# Reading an antibody interface with a YqcC-like protein

The starting design is an antibody Fv that sits across helices and neighbouring loops of a YqcC-like domain-containing protein from Gammaproteobacteria. All structures and binding effects here are computed and would need confirming at the bench.

Target: MTKRTQLAGLLDDLQTELDQQGLWESMPPAPSAFDSQTPFFADTMAFTQWLQWVFIARFRAILDAQHPLPGQCDVAPMAEEALKEMDQETTQIIALLKQFDDHF

Starting design: VH: QVQLQQWGAGLLKPSETLSLTCAVYGGSVRSDDWSWIRQPPGKGLEWIGEINSEGITNYNPSLKSRVTISVDTSKNQFSLKLSSVTAADTAVYYCARLIFGIFGWGIDNWGQGTLVTVSS VL: DVVMTQSPLSLPVTPGEPASISCRSSQSLYLEPGSNSLDWYLQKPGQSPQLLIYLAKKRASGVPDRFSGSGSGTDFTLKISRVEAEDVGVYYCMQSLHRPHTFGQGTKVEIK

Predicted structure:
């Protein structure tokens, strides 16, 4: 499997896991939420919203447009911190992000 | 922080091959997208092409038959060759890093520029 | 090719006053919710271009907050809330969604 195919599969798995945990939303945040200048849009979105509407959406757009992949990706450490006190089971979300980061 | 330093011959005769080299400091040429952009004197910017971390090249169709962009990983450098130059190829040439990512986008680093003059 | 059209092409300004530059693309630059693949660069006299705004709205590192970008789809605007002498130069928009990547013609900002 190519690196791009593996990454696309990990994005699909991440969406499935977010959905299984009740964290996948059908409607995006308000347009103004995307104007954040704060890392991970932490002032306007929950971290799982950032994963869905920014991280997954952006990487799918990069893959769909056949753009060069970024040189680095290191999201799992932030996920570990942001998700550590959630009621939902987040172990698989973090594991998938670690696998994603490892391609970079 | 990534820095780009470029060099190459600045004066060419028609039909010669333009050859420029760009060294990457503070990063790896094996990562990211590495691009060349040119600017004729007193005019705007034109994207020439790119080479990505997978070795895939994309060239501006207006120049495609004459352009080669390549990477030398042992020296952490990338290069531009433009064959069969004419006076129309006189320009300042920039090497650049083009980012398509979550935490950055666009051309975030430019080389210092090299004026290449093609004599008539 | 995607055509990028800037207006005005020449913009004389008085220091302390606002400035606004328009950029239109011949095709949509929509990428995903909240993002369009449209970037702004400033080329100061005698220098290489430098990134100001990426994805239409995001300021690059070290860019003062007097610079802001807006727009979506095909119509985009760069604003400078209070022009300073160091802001003179040529401003370019660029799209990177479609290949070849293309620039606007440039807008020369100068002190009158």
């Amino acid at each position: 499997m190519t690196k791009r195919t593996q990454l696309a599969g990990l994005l699909d798995d991440l969406q499935t896991e977010l959905d299984q945990q009740g964290l996948w939303e059908s409607m995006p945040p308000a347009p103004s939420a995307f104007d954040s200048q704060t890392p991970f849009f932490a002032d306007t979105m929950a971290f799982t919203q950032w994963l869905q509407w920014v991280f997954i959406a952006r990487f799918r757009a990069i893959l769909d447009a056949q753009h060069p992949l970024p040189g680095q990706c290191d999201v799992a450490p932030m996920a570990e911190e942001a998700l550590k006190e959630m009621d939902q089971e987040t172990t698989q979300i973090i594991a998938l992000l670690k696998q994603f980061d490892d391609h970079f | 922080q990534v820095q780009l330093q470029q060099w190459g011959a600045g004066l060419l005769k028609p039909s010669e091959t333009l050859s420029l080299t760009c060294a990457v400091y503070g990063g790896s040429v094996r990562s990211d997208d590495w691009s060349w952009i040119r600017q004729p004197p007193g005019k705007g910017l034109e994207w020439i092409g790119e080479i990505n971390s997978e070795g895939i090249t994309n060239y501006n169709p207006s120049l495609k038959s004459r352009v080669t962009i390549s990477v030398d990983t042992s020296k952490n450098q990338f290069s531009l060759k433009l064959s069969s130059v004419t006076a129309a190829d006189t320009a300042v040439y920039y090497c650049a890093r083009l980012i398509f990512g979550i935490f950055g986008w666009g051309i975030d680093n430019w080389g210092q520029g090299t004026l290449v003059t093609v004599s008539s | 090719d995607v055509v990028m059209t800037q207006s005005p092409l020449s913009l004389p300004v008085t220091p302390g006053e606002p400035a606004s530059i328009s950029c239109r693309s011949s095709q949509s630059l929509y990428l995903e919710p909240g993002s369009n693949s449209l970037d702004w660069y400033l080329q100061k006299p005698g220098q290489s271009p430098q990134l100001l705004i990426y994805l239409a709205k995001k300021r690059a590192s070290g860019v003062p907050d007097r610079f802001s970008g807006s727009g979506s789809g095909t119509d985009f605007t760069l604003k400078i809330s209070r022009v300073e002498a160091e802001d003179v130069g040529v401003y370019y928009c660029m799209q990177s969604l479609h290949r070849p990547h293309t620039f606007g013609q440039g807008t020369k900002v100068e002190i009158k």

Numbering is sequential along each chain, and antibody residues are marked heavy or light. CDR-H3 lays heavy Ile102 against target Trp50, Phe55, Arg58 and Phe59, and heavy Phe100 against target His67 and Pro68. CDR-L1 also reaches target Arg58, while CDR-L2 meets the stretch around target Asp35.

## CDR-H3 and the light-chain loops

As a variant of the starting design, heavy Phe103Glu is predicted to be a stronger binder. The CDR-H3 ring rests on target Phe40 and Trp50, whereas the glutamate finds no lasting partner. Light Pro33 picks up target Pro28, but the contacts don't really explain the gain. This mutant becomes the working design.

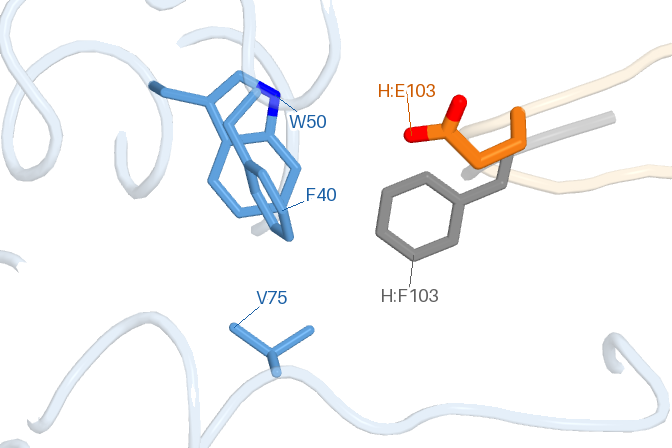
Heavy Phe103Glu, with the old side chain gray, the new one orange, and target Phe40, Trp50 and Val75 blue. These views use one predicted model apiece and draw its polar contacts as dashes; only those that persist from model to model count as bonds in the text.

With light Leu31Phe and Asn36Tyr in place, the target is expected to be engaged far worse than by the working design. In CDR-L1, the leucine only grazes target Ala61, while phenylalanine leans on both Ala61 and Arg58; light position 36 stays out of contact. Light Glu32 gains a hydrogen bond to the target Arg58 backbone, but light Ser35 loses its bond to that residue. The added bulk may disturb the loop, and both mutations are dropped.

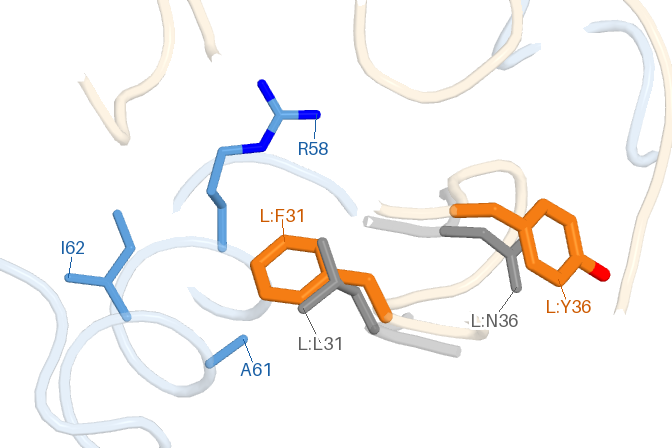
Light Leu31Phe and Asn36Tyr with target Arg58, Ala61 and Ile62.

The mutant with light Leu55Thr and Leu97His is a much weaker predicted hit. The CDR-L2 leucine brushes target Arg58, and the CDR-L3 leucine brushes target Ala65 and His67. The mutant cannot be placed reliably, so there are no new contacts to interpret.

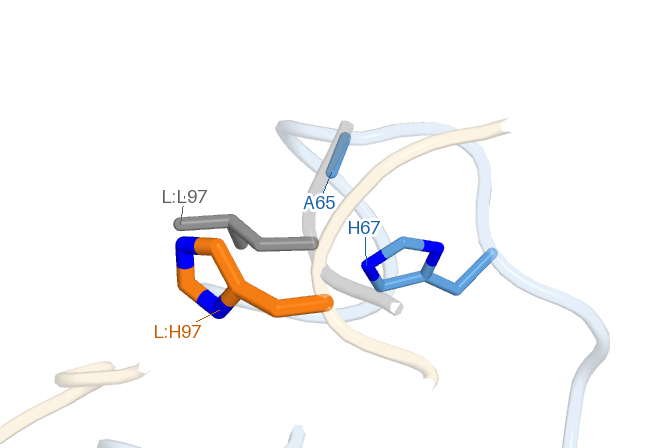
Light Leu97His with target Ala65 and His67.

Modeling suggests that, upon heavy Phe100Trp and light Leu55Gln, the binder loses a great deal of affinity. The ring over target Ile62, His67 and Pro68 grows, and the leucine near target Arg58 turns polar. Again the pose is uncertain, and neither mutation can be blamed alone.

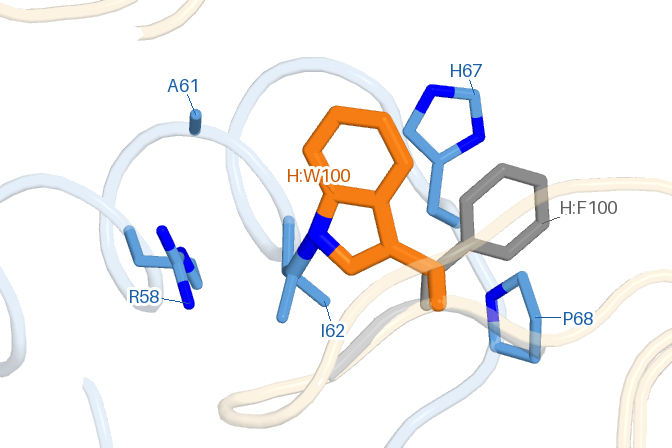
Heavy Phe100Trp with target Ile62, His67 and Pro68.

The short version for heavy Ile102Val with light Arg99Tyr: worse predicted binding. Valine keeps most of the isoleucine's contacts, losing target Val54 and adding a backbone hydrogen bond to target Arg58. In CDR-L3, the arginine hydrogen-bonds to target His67 and the backbone of target Ala65 and Gln66, whereas tyrosine merely rests against His67. Those lost bonds are a plausible cost, and the working design stands.

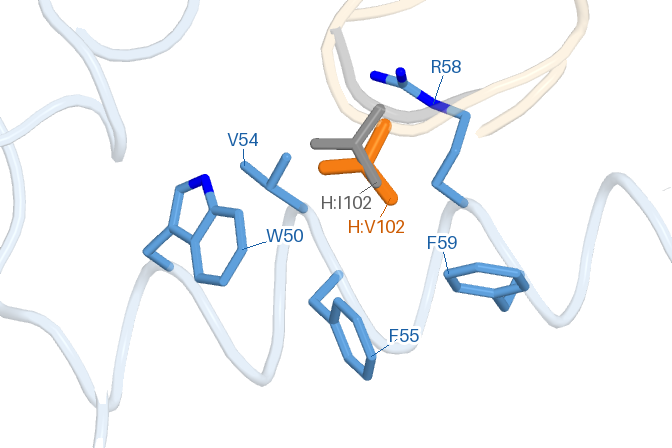
Heavy Ile102Val with target Trp50, Val54, Phe55, Arg58 and Phe59.

Once light Glu32Thr and Gly34Tyr are made, the binder is expected to grip more tightly. Threonine keeps contact with target Ala57 but gives up the glutamate's salt bridge to target Arg58. Tyrosine covers target Pro31 and Phe34, where glycine hardly reaches the latter. Light Pro33 also lets go of target Pro28 and Phe34, and light Ser35 loses its bond to target Arg58. The new aromatic surface may outweigh these losses, though neither mutation is isolated. Both are kept.

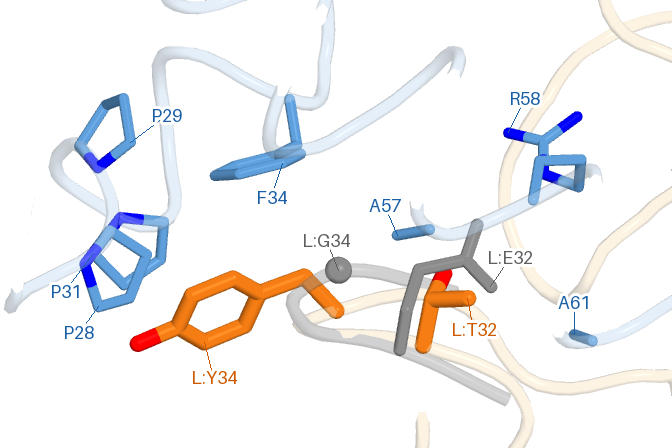
Light Glu32Thr and Gly34Tyr with target Pro31, Phe34, Ala57 and Arg58.

## The patch around target His67 and Pro68

As a variant of the working design, heavy Phe100Tyr is a weaker binder in the model. It keeps target His67 and Pro68 and even adds target Ile62, so lost contact isn't the explanation. Perhaps the hydroxyl is partly buried without a hydrogen-bond partner.

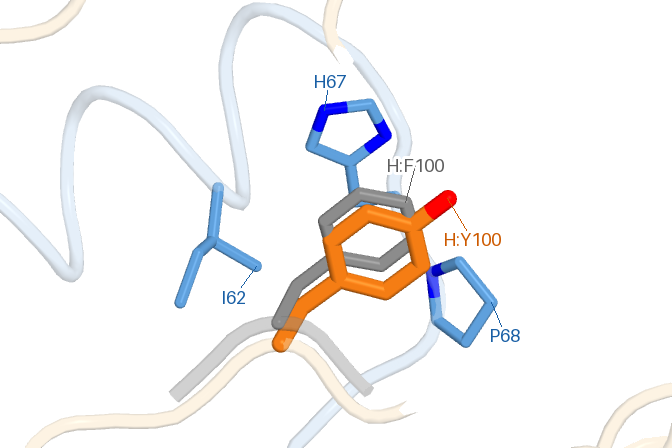
Heavy Phe100Tyr with target Ile62, His67 and Pro68.

With heavy Phe100Lys and light Lys58Leu in place, predicted engagement is far worse, and no dependable pose emerges. A charge replaces the ring on target His67 and Pro68. The original CDR-L2 lysine lies along target Phe41 and donates hydrogen bonds to the backbone of target Phe34 and Ser36, which a leucine side chain cannot do. Either change could hurt.

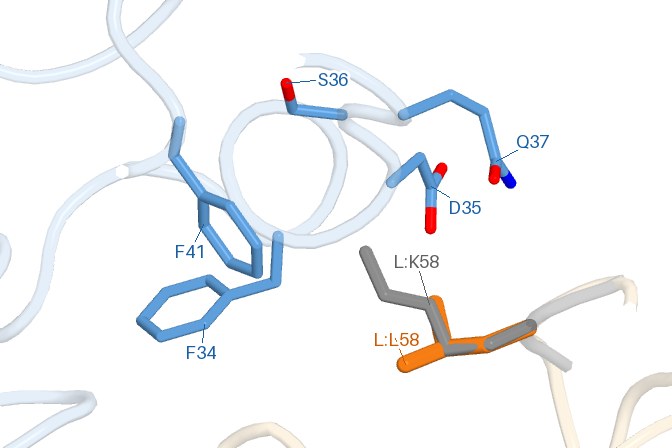
Light Lys58Leu, overlaid on the working design's pose, with target Phe34, Ser36 and Phe41.

Heavy Phe100Tyr paired with light Ser96Gly gives a weaker computed hit. Tyrosine again adds target Ile62, while in CDR-L3 a backbone hydrogen bond to target His67 fades to a glancing touch. Heavy Trp105 also leaves that histidine, and light Pro33 leaves target Trp53. Since tyrosine alone already costs something, the glycine's share is unclear.

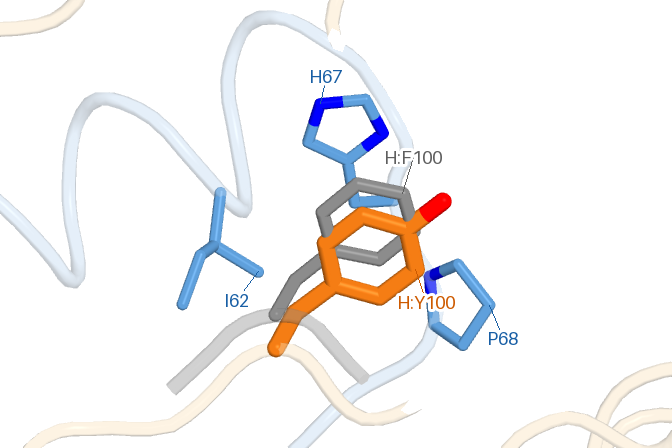
Heavy Phe100Tyr beside target Ile62, His67 and Pro68.

Upon heavy Phe100Ser and light Arg99Lys, modeled affinity falls sharply. Serine touches target Ile62 and Pro68 but loses His67, and lysine only skims target Ala65 and Gln66, whose backbone the arginine hydrogen-bonds. Other contacts shuffle, with heavy Asn52 leaving target Pro68 and light Lys58 leaving target Phe41. Positive charge alone apparently doesn't preserve the arginine's bonds. Heavy Phe100 and light Arg99 stay.

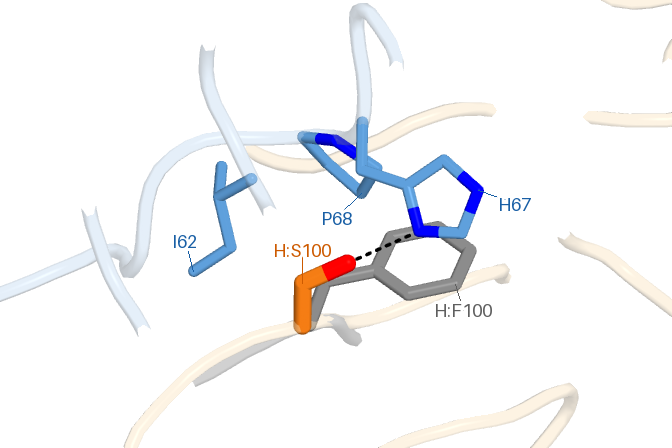
Heavy Phe100Ser with target Ile62, His67 and Pro68.

The short version for heavy Ser53Gln: no real change expected. Serine has no stable contact from this CDR-H2 position, while the longer glutamine hydrogen-bonds to the backbone of target Leu69. That bond may only replace one with water, and the working design is unchanged.

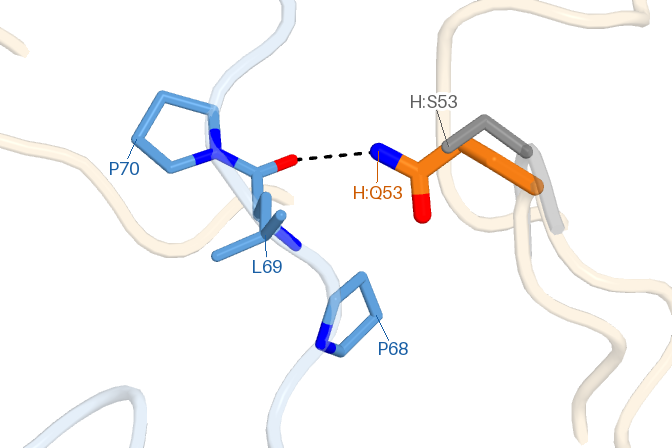
Heavy Ser53Gln with target Pro68, Leu69 and Pro70.

## The surroundings of target Arg58

Once heavy Asp33Ala and light Ser35Asp are made, the modeled grip is tighter. In CDR-H1, alanine sits on target Pro68 as the aspartate does, without holding a charge against a nonpolar ring. The new light-chain aspartate turns a faint contact with target Arg58 into a salt bridge. Heavy Asp32 also bonds to the backbone of target Gly71, and light Tyr34 reaches target Pro28. Either mutation could drive the gain, and both carry forward.

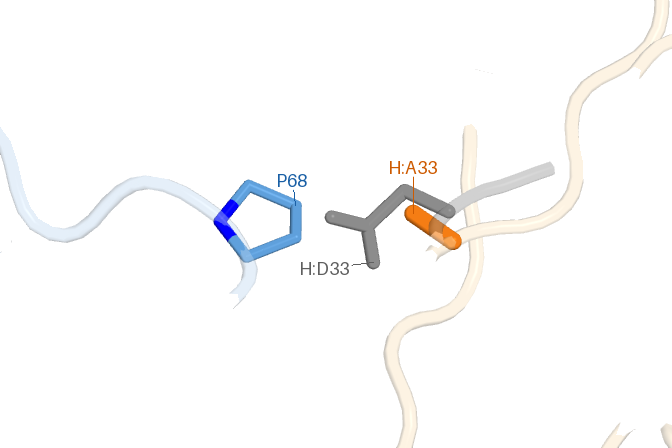
Heavy Asp33Ala with target Pro68.

As a variant of this working design, heavy Glu50Ala with light Leu55Asn is predicted to bind far more weakly. Alanine loses the glutamate's slight touch on target Pro68, and asparagine scarcely reaches target Arg58, which the leucine now lies against. Heavy Ile102 stops pressing on that arginine, and light Ser96 loses its bond to target His67. New CDR-H3 contacts with target Phe40, Pro70 and Cys73 apparently don't compensate.

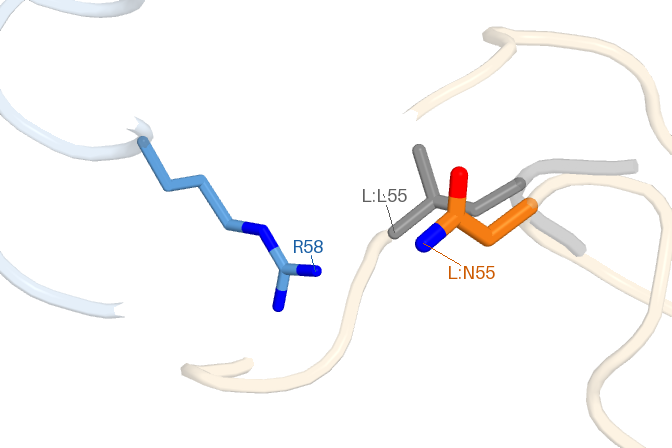
Light Leu55Asn with target Arg58.

## The target's aromatic surfaces

With heavy Ile102Val alone in place, the target is engaged about as well in the model. Valine keeps target Trp50, Phe55 and Phe59 and the backbone bond to target Arg58, though it no longer nestles against that arginine. Isoleucine stays. This points to light Arg99Tyr as the liability in the earlier pairing, although the background has since changed.

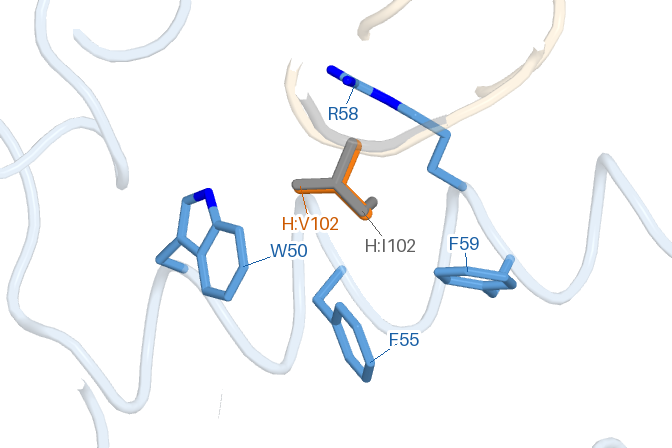
Heavy Ile102Val with target Trp50, Phe55, Arg58 and Phe59.

The light Tyr34Phe mutant is a comparable predicted hit. Both rings contact target Pro28, Phe34 and Trp53, so the hydroxyl seems dispensable. The working design keeps tyrosine.

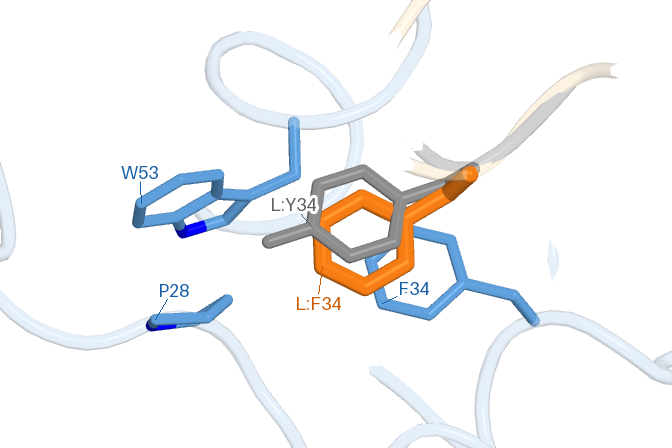
Light Tyr34Phe with target Pro28, Phe34 and Trp53.

Modeling suggests that, upon light Tyr34Ser and Lys57Thr, the binder roughly retains its affinity. Serine holds only target Phe34, but light Pro33 moves onto target Phe34 and Trp53, possibly standing in for the ring. Threonine keeps a backbone hydrogen bond to target Gln37 while losing the lysine's salt bridge to target Asp35. Neither ring nor bridge looks essential, but the pair isn't adopted.

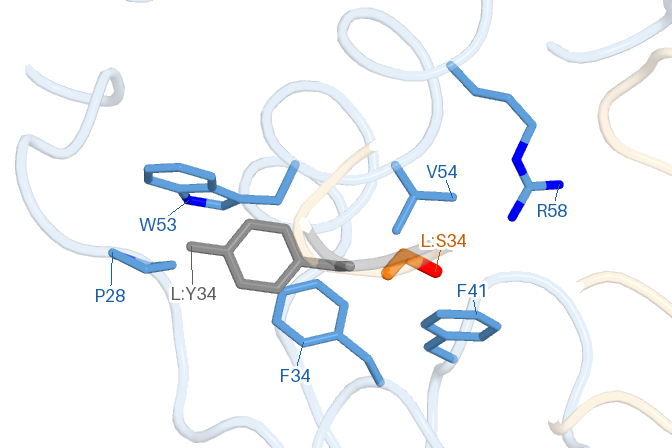
Light Tyr34Ser with target Pro28, Phe34 and Trp53.

## Backbone contacts along the target's loops

The short version for heavy Asn52Ser with Ser53Gln: better predicted binding. Serine preserves the asparagine's contact with target Pro68, and glutamine now bonds to the backbone of target Leu69 and Pro70. Heavy Glu50 settles on target Pro68, while heavy Asp32 releases target Gly71. Glutamine alone makes little difference in the earlier background, so a smaller neighbour may help it fit. Both join the working design.

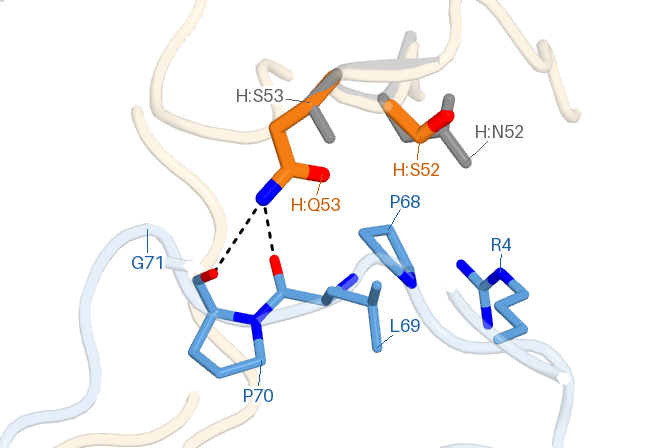
Heavy Asn52Ser and Ser53Gln with target Pro68, Leu69, Pro70 and Gly71.

Once heavy Phe100Trp and light Lys58Arg are made, the binder is expected to grip more loosely. Tryptophan keeps target His67 and Pro68. The new arginine retains target Ser36 and Phe41, but loses the bond to target Phe34 and puts positive charge near target Arg58, which also loses its bond from heavy Gly101. Repulsion, ring bulk or both could be responsible, and neither mutation is kept.

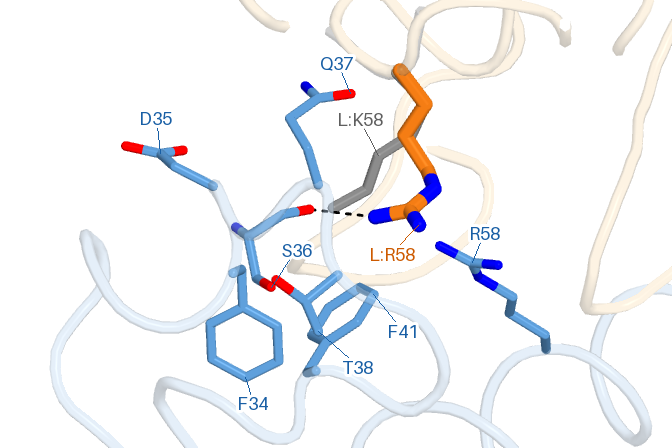
Light Lys58Arg with target Phe34, Ser36, Phe41 and Arg58.

## The whole interface

The best design carries heavy Asp33Ala, Asn52Ser, Ser53Gln and Phe103Glu, plus light Glu32Thr, Gly34Tyr and Ser35Asp. It has a confidently modeled interface and is predicted to bind far better than the start.

Final design: VH: QVQLQQWGAGLLKPSETLSLTCAVYGGSVRSDAWSWIRQPPGKGLEWIGEISQEGITNYNPSLKSRVTISVDTSKNQFSLKLSSVTAADTAVYYCARLIFGIEGWGIDNWGQGTLVTVSS VL: DVVMTQSPLSLPVTPGEPASISCRSSQSLYLTPYDNSLDWYLQKPGQSPQLLIYLAKKRASGVPDRFSGSGSGTDFTLKISRVEAEDVGVYYCMQSLHRPHTFGQGTKVEIK

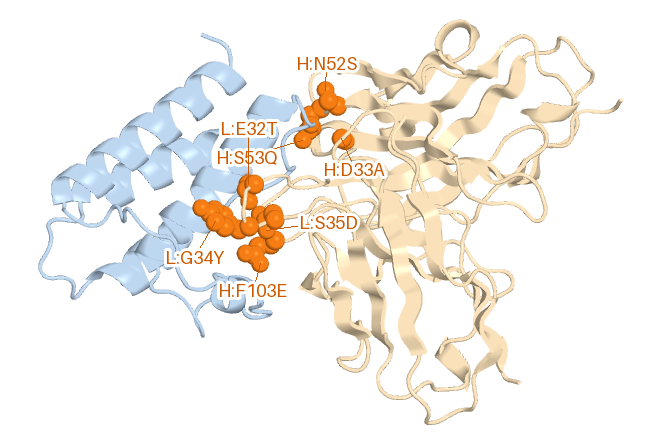
The final complex, with the target pale blue, the binder pale orange, and side chains that differ from the start as orange spheres.

The predictions favor surrounding target Arg58 with an acid at light 35, leucine at light 55, heavy Trp105 and the CDR-H3 backbone. Beside it, the target's aromatic cluster takes isoleucine or valine at heavy 102, while glutamate is preferred to phenylalanine at heavy 103. Around target Pro68, they favor phenylalanine at heavy 100 and small neutral residues at heavy 33 and 52. Exposed target backbone suits long hydrogen-bond donors: heavy Gln53, light Lys58 and light Arg99. Light 34 and 57 look more forgiving.

They argue against replacing heavy Phe100, even with tyrosine. With less certainty, because these mutations come in pairs, they also disfavor polar residues at light 55, added bulk at light 31 and 36, and swapping out light Lys58 or Arg99.